Mutational analysis of a minibinder against a Weissella ImmA/IrrE family metallo-endopeptidase

The binder covers a surface near the N-terminus of an ImmA/IrrE family metallo-endopeptidase from Weissella, where strands and an adjoining loop present hydrophobic side chains alongside acidic residues and a histidine. The starting design is a three-helix minibinder of 66 residues. All structures and binding outcomes are computational estimates, and none has been measured.

Target sequence: MINDLLREINALDFDHEAVPIDIPAALIPEHKVVVYNPTLVTPYYLTHEIIHIEEQHNRRLFSFNGNDERNPNERIAEDEAIHRLVKHHLSLNGRYNYLDIMMIYGIPAHLEQSVIREMSDITLYAN

Starting design: SSLEAFVRLAVDTYAKQIGLNAEEKKKLWEKAYELFVEPEGLSFRASLRRFEQAVRELKEKKEREQ

The predicted pose of the binder on its target:
Amino acid sequence: MINDLLREINALDFDHEAVPIDIPAALIPEHKVVVYNPTLVTPYYLTHEIIHIEEQHNRRLFSFNGNDERNPNERIAEDEAIHRLVKHHLSLNGRYNYLDIMMIYGIPAHLEQSVIREMSDITLYAN
Amino acid sequence: SSLEAFVRLAVDTYAKQIGLNAEEKKKLWEKAYELFVEPEGLSFRASLRRFEQAVRELKEKKEREQ
Repeated sequence: MINDLLREINALDFDHEAVPIDIPAALIPEHKVVVYNPTLVTPYYLTHEIIHIEEQHNRRLFSFNGNDERNPNERIAEDEAIHRLVKHHLSLNGRYNYLDIMMIYGIPAHLEQSVIREMSDITLYAN
Repeated sequence: SSLEAFVRLAVDTYAKQIGLNAEEKKKLWEKAYELFVEPEGLSFRASLRRFEQAVRELKEKKEREQ
């Protein structure tokens, strides 16, 4: 899944570079690049940065109307990243456990309630 | 800025990794600033390669002095 997400970054006209920094990933808009640590990065962190790239594109479209909008807050990006990952996981399996999703996609523990909420919203087969 | 945050993070990471003192860290920061903030036509990848080379040279020099 990591390689698919890196290809998606390229499809958004951004480059990506592996760098041994102490964080999983970061967006550098000035250079149109995502930097990531290959030993720390997870599908969650790359998805999170992809959403920021997409938000930046949308902001440019709104600036065409004469006003700059602030970037959406981190909570919106977190929720959207989790939404996409839960949706992706369910498309592959049909059965799920929110803790397994958190482990598989590397979702930070402090976002546990967000994962539970997104699964409740998307779930086809709740127990 | 996001760029300055990246430069600081990269320098801090490598300085800790190879045990740079304050003077050595300042020199590495100046090199990183030159490469990433004022790249003189270099791509980000090319700047990154040159920065990684500068880090390797500092590591080797430090190992010889220790």

In the starting model, binder helix 1 runs along the target loop from Pro20 to Ile23 and reaches target Ile28 and Val35. Helix 2 makes a backbone hydrogen bond to target His31, and helix 3 lies over the strands. Each variant is compared with the parent sequence, meaning the best design so far.

The combination of S2Y, L9M and L48E is predicted to be deleterious. In the parent, binder Ser2 only grazes the target, while Leu9 rests on target Ile21 and Ile23, and Leu48 on target Glu17 and Val19. The variant cannot be placed reliably. A glutamate beside target Glu17 may be repelled, but the three effects cannot be separated, and the starting design is retained.

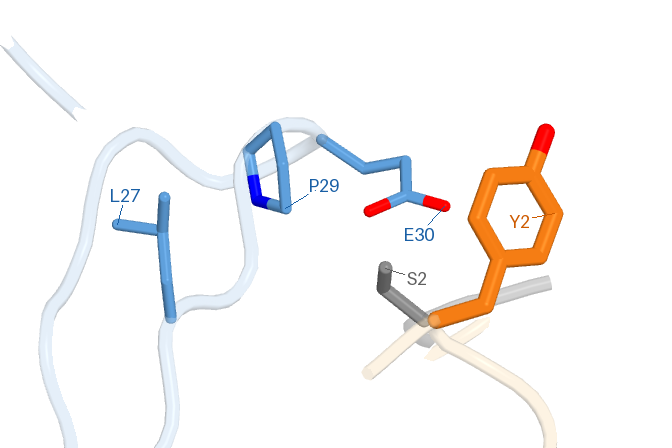
S2Y, laid onto the earlier pose near target Leu27, Pro29 and Glu30, with the old side chain gray, the new one orange and target residues blue. Only one of the repeated predictions is pictured each time, with dashes for its possible hydrogen bonds; a bond that most other predictions lack is treated as absent in the text.

With L3A, computed binding goes up. Binder Leu3, near the start of helix 1, lies against target Ile28, Glu30 and His31. Alanine gives up that packing, but the backbone at binder positions 2 and 3 now hydrogen-bonds to target Glu30, as does binder Ser1, and binder Ser2 meets target Ile28. The smaller side chain probably lets the helix end, with its free amide groups, approach the glutamate. L3A is carried forward.

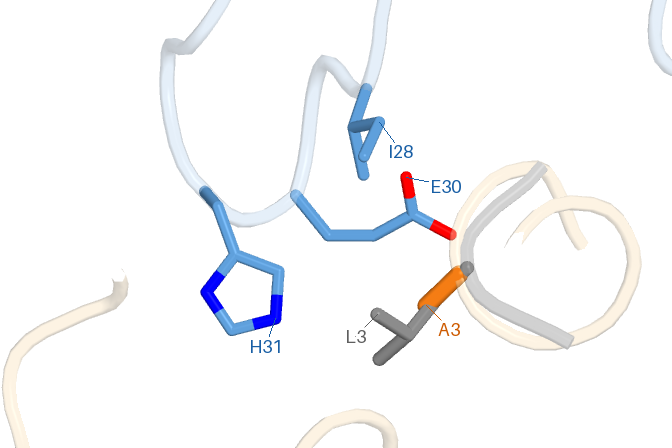
L3A beside target Ile28, Glu30 and His31.

S2D is predicted to be neutral and is not kept. The aspartate preserves the serine's contacts, and also touches target Pro29 and hydrogen-bonds to the backbone of target Leu61. These gains may be offset by its negative charge near target Glu30, which also loses its bond to binder Ser1.

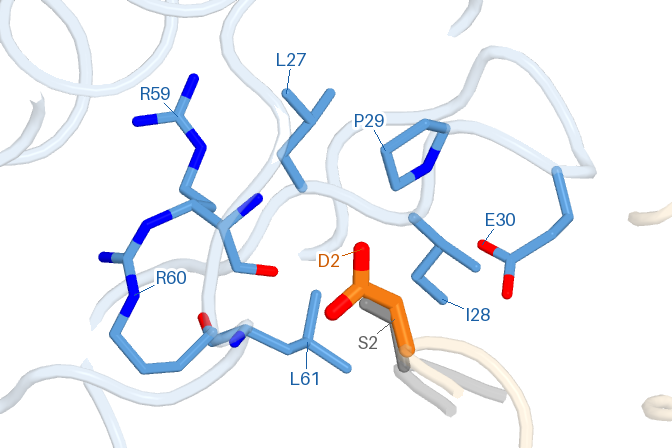
S2D with target Leu27 to Glu30 and Arg59 to Leu61.

Together, S2I, F44L and L48Y are strongly disfavored by the calculation. In the parent, binder Phe44 on helix 3 sits among target Glu17, Ile28, His31, Val33 and Val35, and binder Leu48 covers target Val19. Leucine may underfill the first site and tyrosine crowd the second, although no dependable complex emerges and no single mutation can be blamed.

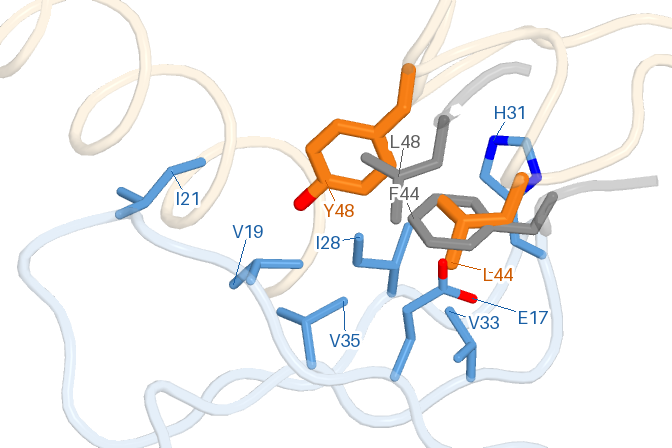
F44L and L48Y among target Glu17, Val19, Ile21, Ile28, His31, Val33 and Val35.

S1H is expected to hurt. The binder's terminal serine hydrogen-bonds to target Glu30, whereas histidine, in a shifted pose, lies against target Ile23, Ala25 and Ala26 and bonds through its backbone to target Leu27 and Glu49. Binder Ser2 and Ala3 lose their backbone bonds to target Glu30, a loss the new contacts apparently do not repay.

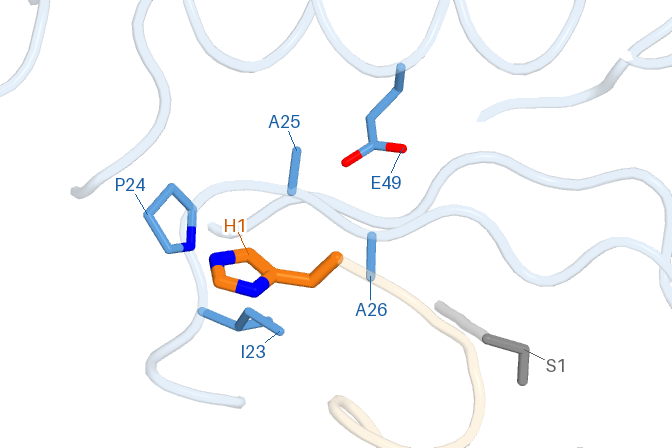
S1H, with the old binder laid onto the new pose, near target Ile23 to Ala26 and Glu49.

S2A leaves computed binding about level, and the parent stands. Alanine keeps both the contact with target Ile28 and the backbone bond to target Glu30, suggesting that the hydroxyl is dispensable. Binder Ser1 loses its bond to target Glu30, and binder Arg45 its packing against target Glu17, at no evident cost.

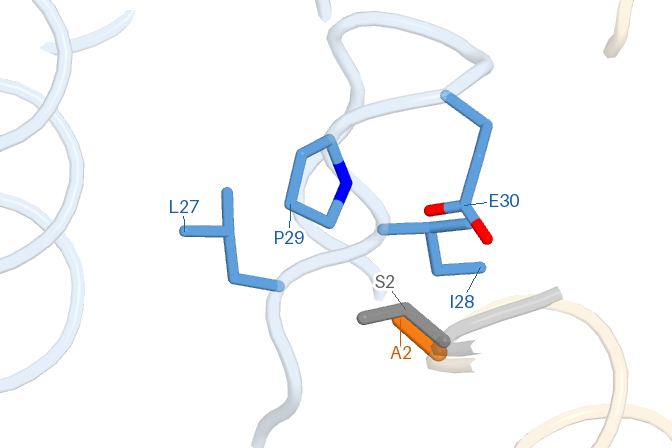
S2A beside target Leu27, Ile28, Pro29 and Glu30.

Computed binding falls sharply with A3Y. The parent's Ala3 bonds through its backbone to target Glu30, but the tyrosine variant has no well-defined position on the target. Since alanine is also preferred to leucine here, bulk probably obstructs the approach of the helix end.

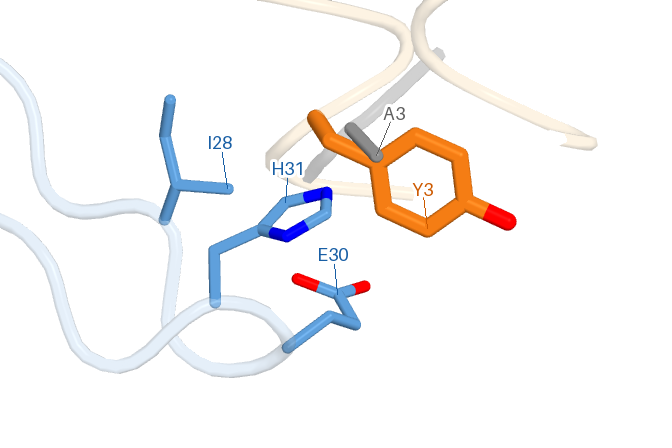
A3Y beside target Ile28, Glu30 and His31.

F36Q is predicted to be highly deleterious, and it yields no trustworthy pose. Binder Phe36, in helix 2, contacts target His31 through a backbone hydrogen bond that glutamine could also make, so the contacts do not explain the result. The ring may instead support the binder's own fold.

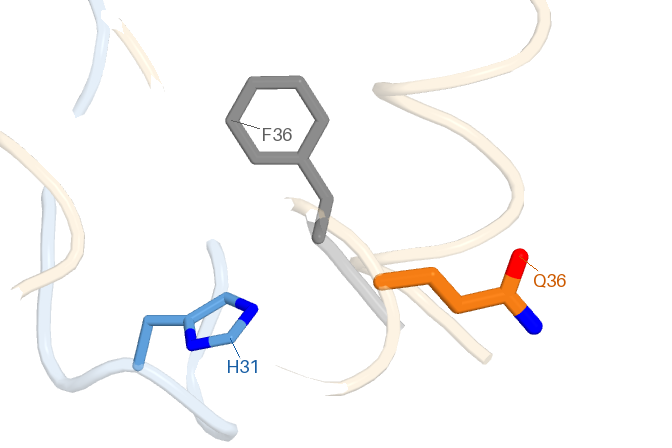
F36Q near target His31.

The calculation is indifferent to F6W, which is not adopted. From helix 1, either ring covers target Val19, Ile21, Ile28 and Val35, although binder Ser2 loses touch with target Ile28 in the variant. This hydrophobic patch seems to accept a larger aromatic group without rewarding it.

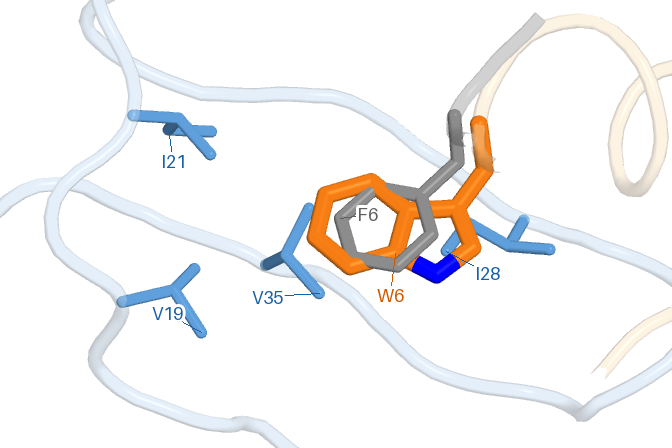
F6W against target Val19, Ile21, Ile28 and Val35.

T13S is predicted to be beneficial. In the parent, Thr13 of binder helix 1 only brushes the target loop, whereas serine hydrogen-bonds to the backbone of target Pro20. Binder Lys16 gains a salt bridge with target Asp22 and binder Leu48 reaches target Glu17, while binder Ser1 releases target Glu30. Removing the methyl group may let the hydroxyl fit more closely against the loop. T13S joins L3A in the parent sequence.

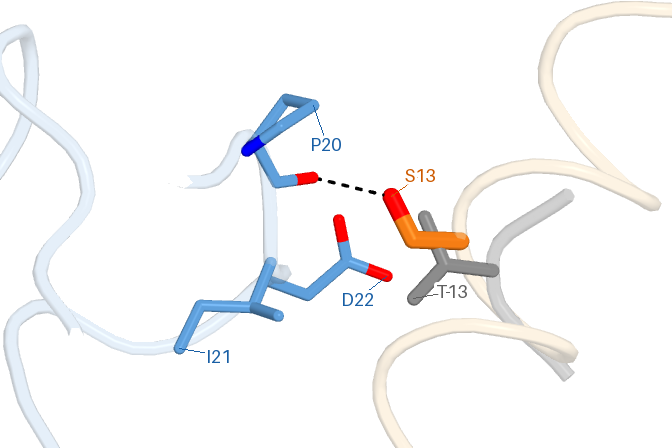
T13S beside target Pro20, Ile21 and Asp22.

F44V lowers computed binding. Valine still touches target His31 and Val33 but no longer reaches target Glu17, Ile28 or Val35. The binder shifts, gaining contacts with target Pro20 and Ile21 while losing others along helix 1. Valine appears too small for the site that phenylalanine fills.

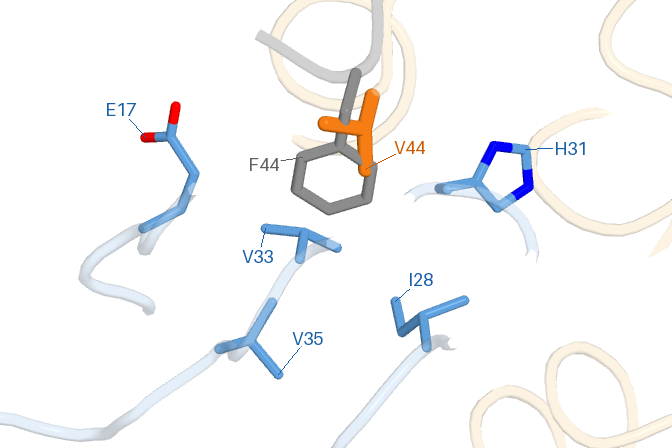
F44V among target Glu17, Ile28, His31, Val33 and Val35.

S2A, now made in the parent carrying T13S, is again neutral in the calculation. Either residue touches target Ile28 and bonds to target Glu30 through its backbone, consistent with a largely main-chain role.

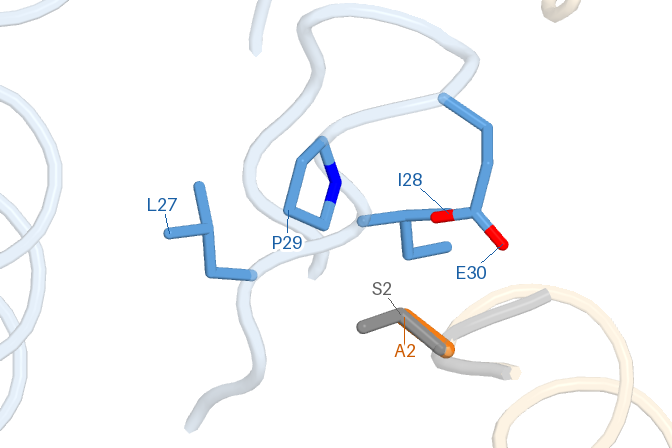
S2A with target Leu27 to Glu30.

In this same parent, S1H is expected to hurt severely. Binder Ser1 has only a marginal contact with target Glu30, while histidine meets target Ile23 and Ala26 and forms hydrogen bonds with target Leu27, Glu49 and Asp68. The pose again moves, and binder Ser2 and Ala3 lose their backbone bonds to target Glu30. Added hydrogen bonds seem to be a poor trade when they displace that anchor.

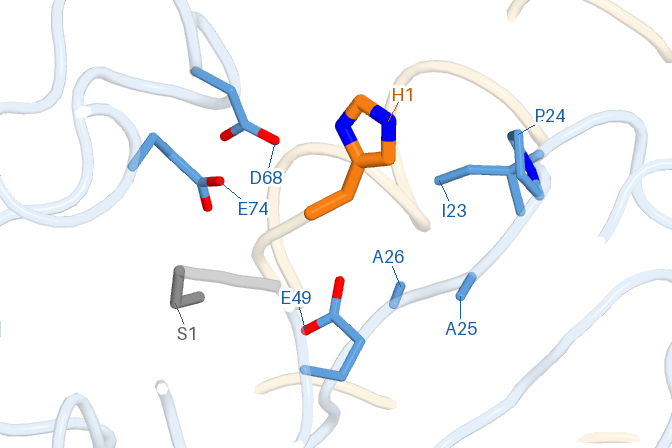
S1H, with the old binder laid onto the new pose, near target Ile23 to Ala26, Glu49, Asp68 and Glu74.

K31R makes no appreciable difference to predicted binding and is set aside. The mutation conserves the charge at a helix 2 position where neither side chain has a lasting contact with the target. Binder Ser1 regains its bond to target Glu30 without apparent benefit.

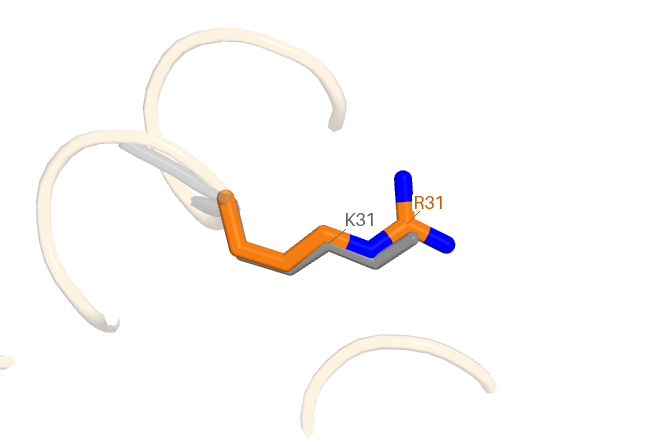
K31R, with no target residue close enough to be drawn.

The calculation strongly disfavors F44Y. Tyrosine touches the same target residues as phenylalanine and adds a backbone bond to target His31, but the binder moves and its Ser2 and Ala3 lose their bonds to target Glu30. The hydroxyl may be hard to accommodate in this largely nonpolar site without repositioning the binder.

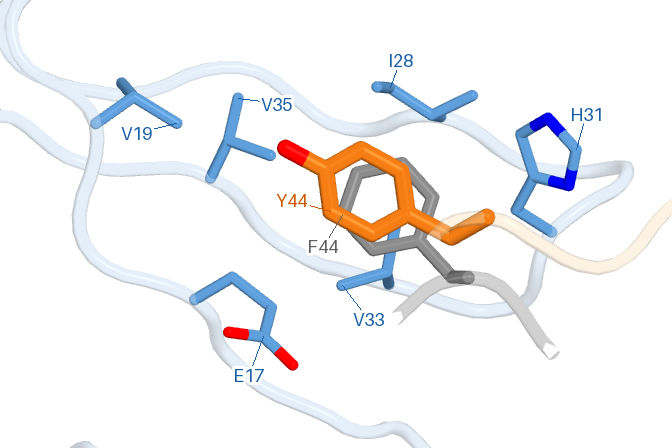
F44Y among target Glu17, Val19, Ile28, His31, Val33 and Val35.

F44W produces a large drop in computed binding. No reliable complex is modelled, so the tryptophan's contacts are unknown, but it may be too large for the space around target Ile28, Val33 and Val35. Together with valine and tyrosine, it points to a site selective for both size and polarity, and binder Phe44 stays.

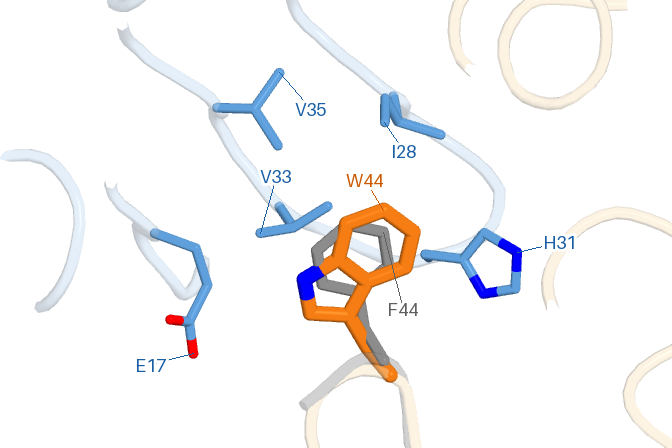
F44W among target Glu17, Ile28, His31, Val33 and Val35.

A variant combining L9I, Q17M and A46E is favored by the calculation. Binder Ile9 covers target Ile21 and Ile23 as leucine does. Binder Met17, further along helix 1, lies against target Pro20, whereas glutamine has no stable contact, and position 46 on helix 3 has none before or after. Binder Ser13 now touches target Ile21 and moves its hydrogen bond from the backbone of target Pro20 to that of Asp22. Hydrophobic cover for the proline is a plausible contributor, but no mutation is tested alone, and all three are carried forward.

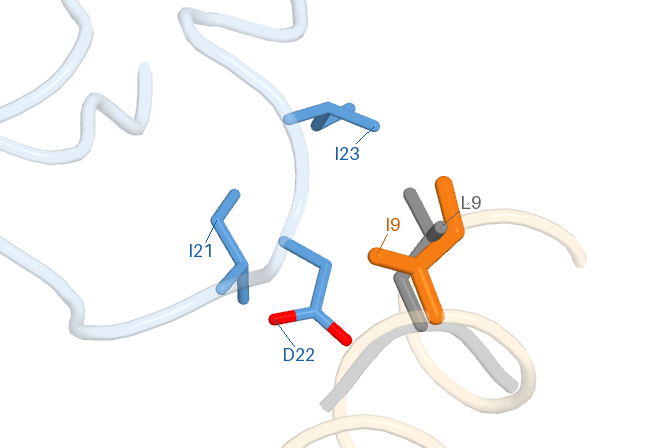
L9I beside target Ile21, Asp22 and Ile23.

With S13M, computed binding goes down. Binder Ser13 hydrogen-bonds to both the backbone and side chain of target Asp22, while methionine offers only packing against target Ile21 and Asp22. Binder Phe6 and Ala10 gain contacts, but binder Ile9 leaves target Ile21 and the backbone bonds to target Glu30 disappear. As with threonine, extra bulk seems to suit this position less well than serine.

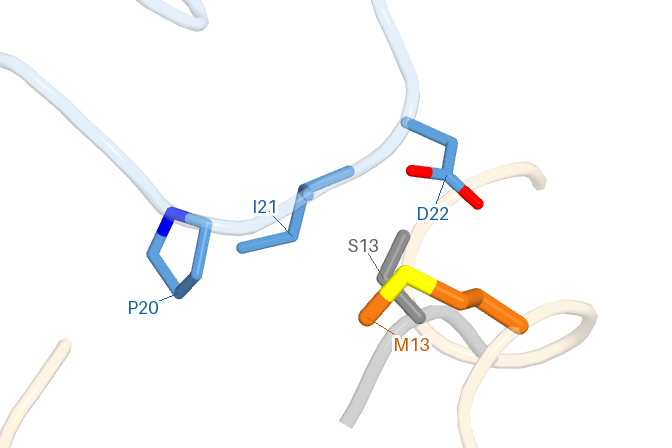
S13M beside target Pro20, Ile21 and Asp22.

The best design overall carries L3A, L9I, T13S, Q17M and A46E. The calculation favors it over the starting design by a wide margin and models its interface with confidence.

Final design: SSAEAFVRIAVDSYAKMIGLNAEEKKKLWEKAYELFVEPEGLSFRESLRRFEQAVRELKEKKEREQ

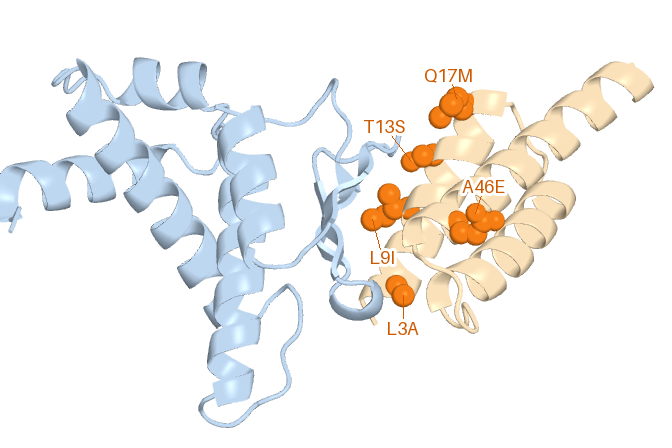
The final complex, with the target pale blue, the binder pale orange and side chains that differ from the start as orange spheres.

The predictions favor a binder with a hydrophobic center and closely fitted polar edges. At the center, binder position 44 prefers phenylalanine against target Ile28, His31, Val33 and Val35, while position 6 accepts phenylalanine or tryptophan. Nonpolar side chains at binder position 9 cover target Ile21 and Ile23, binder Tyr14 and Met17 cover target Pro20, and binder Leu48 covers target Val19, although their separate contributions are untested. At the edges, the models favor alanine at binder position 3, with the helix backbone bonding to target Glu30, and serine at position 13 against the target loop. Binder Lys16 and Arg45 supply positive charges opposite target Asp22 and Glu17, and binder Phe36 is best retained. The changes predicted to hurt, and so to be avoided, are bulk at binder positions 3 and 13, a smaller, larger or more polar residue at 44, glutamine at 36, and a histidine at 1 that draws the helix end away from target Glu30.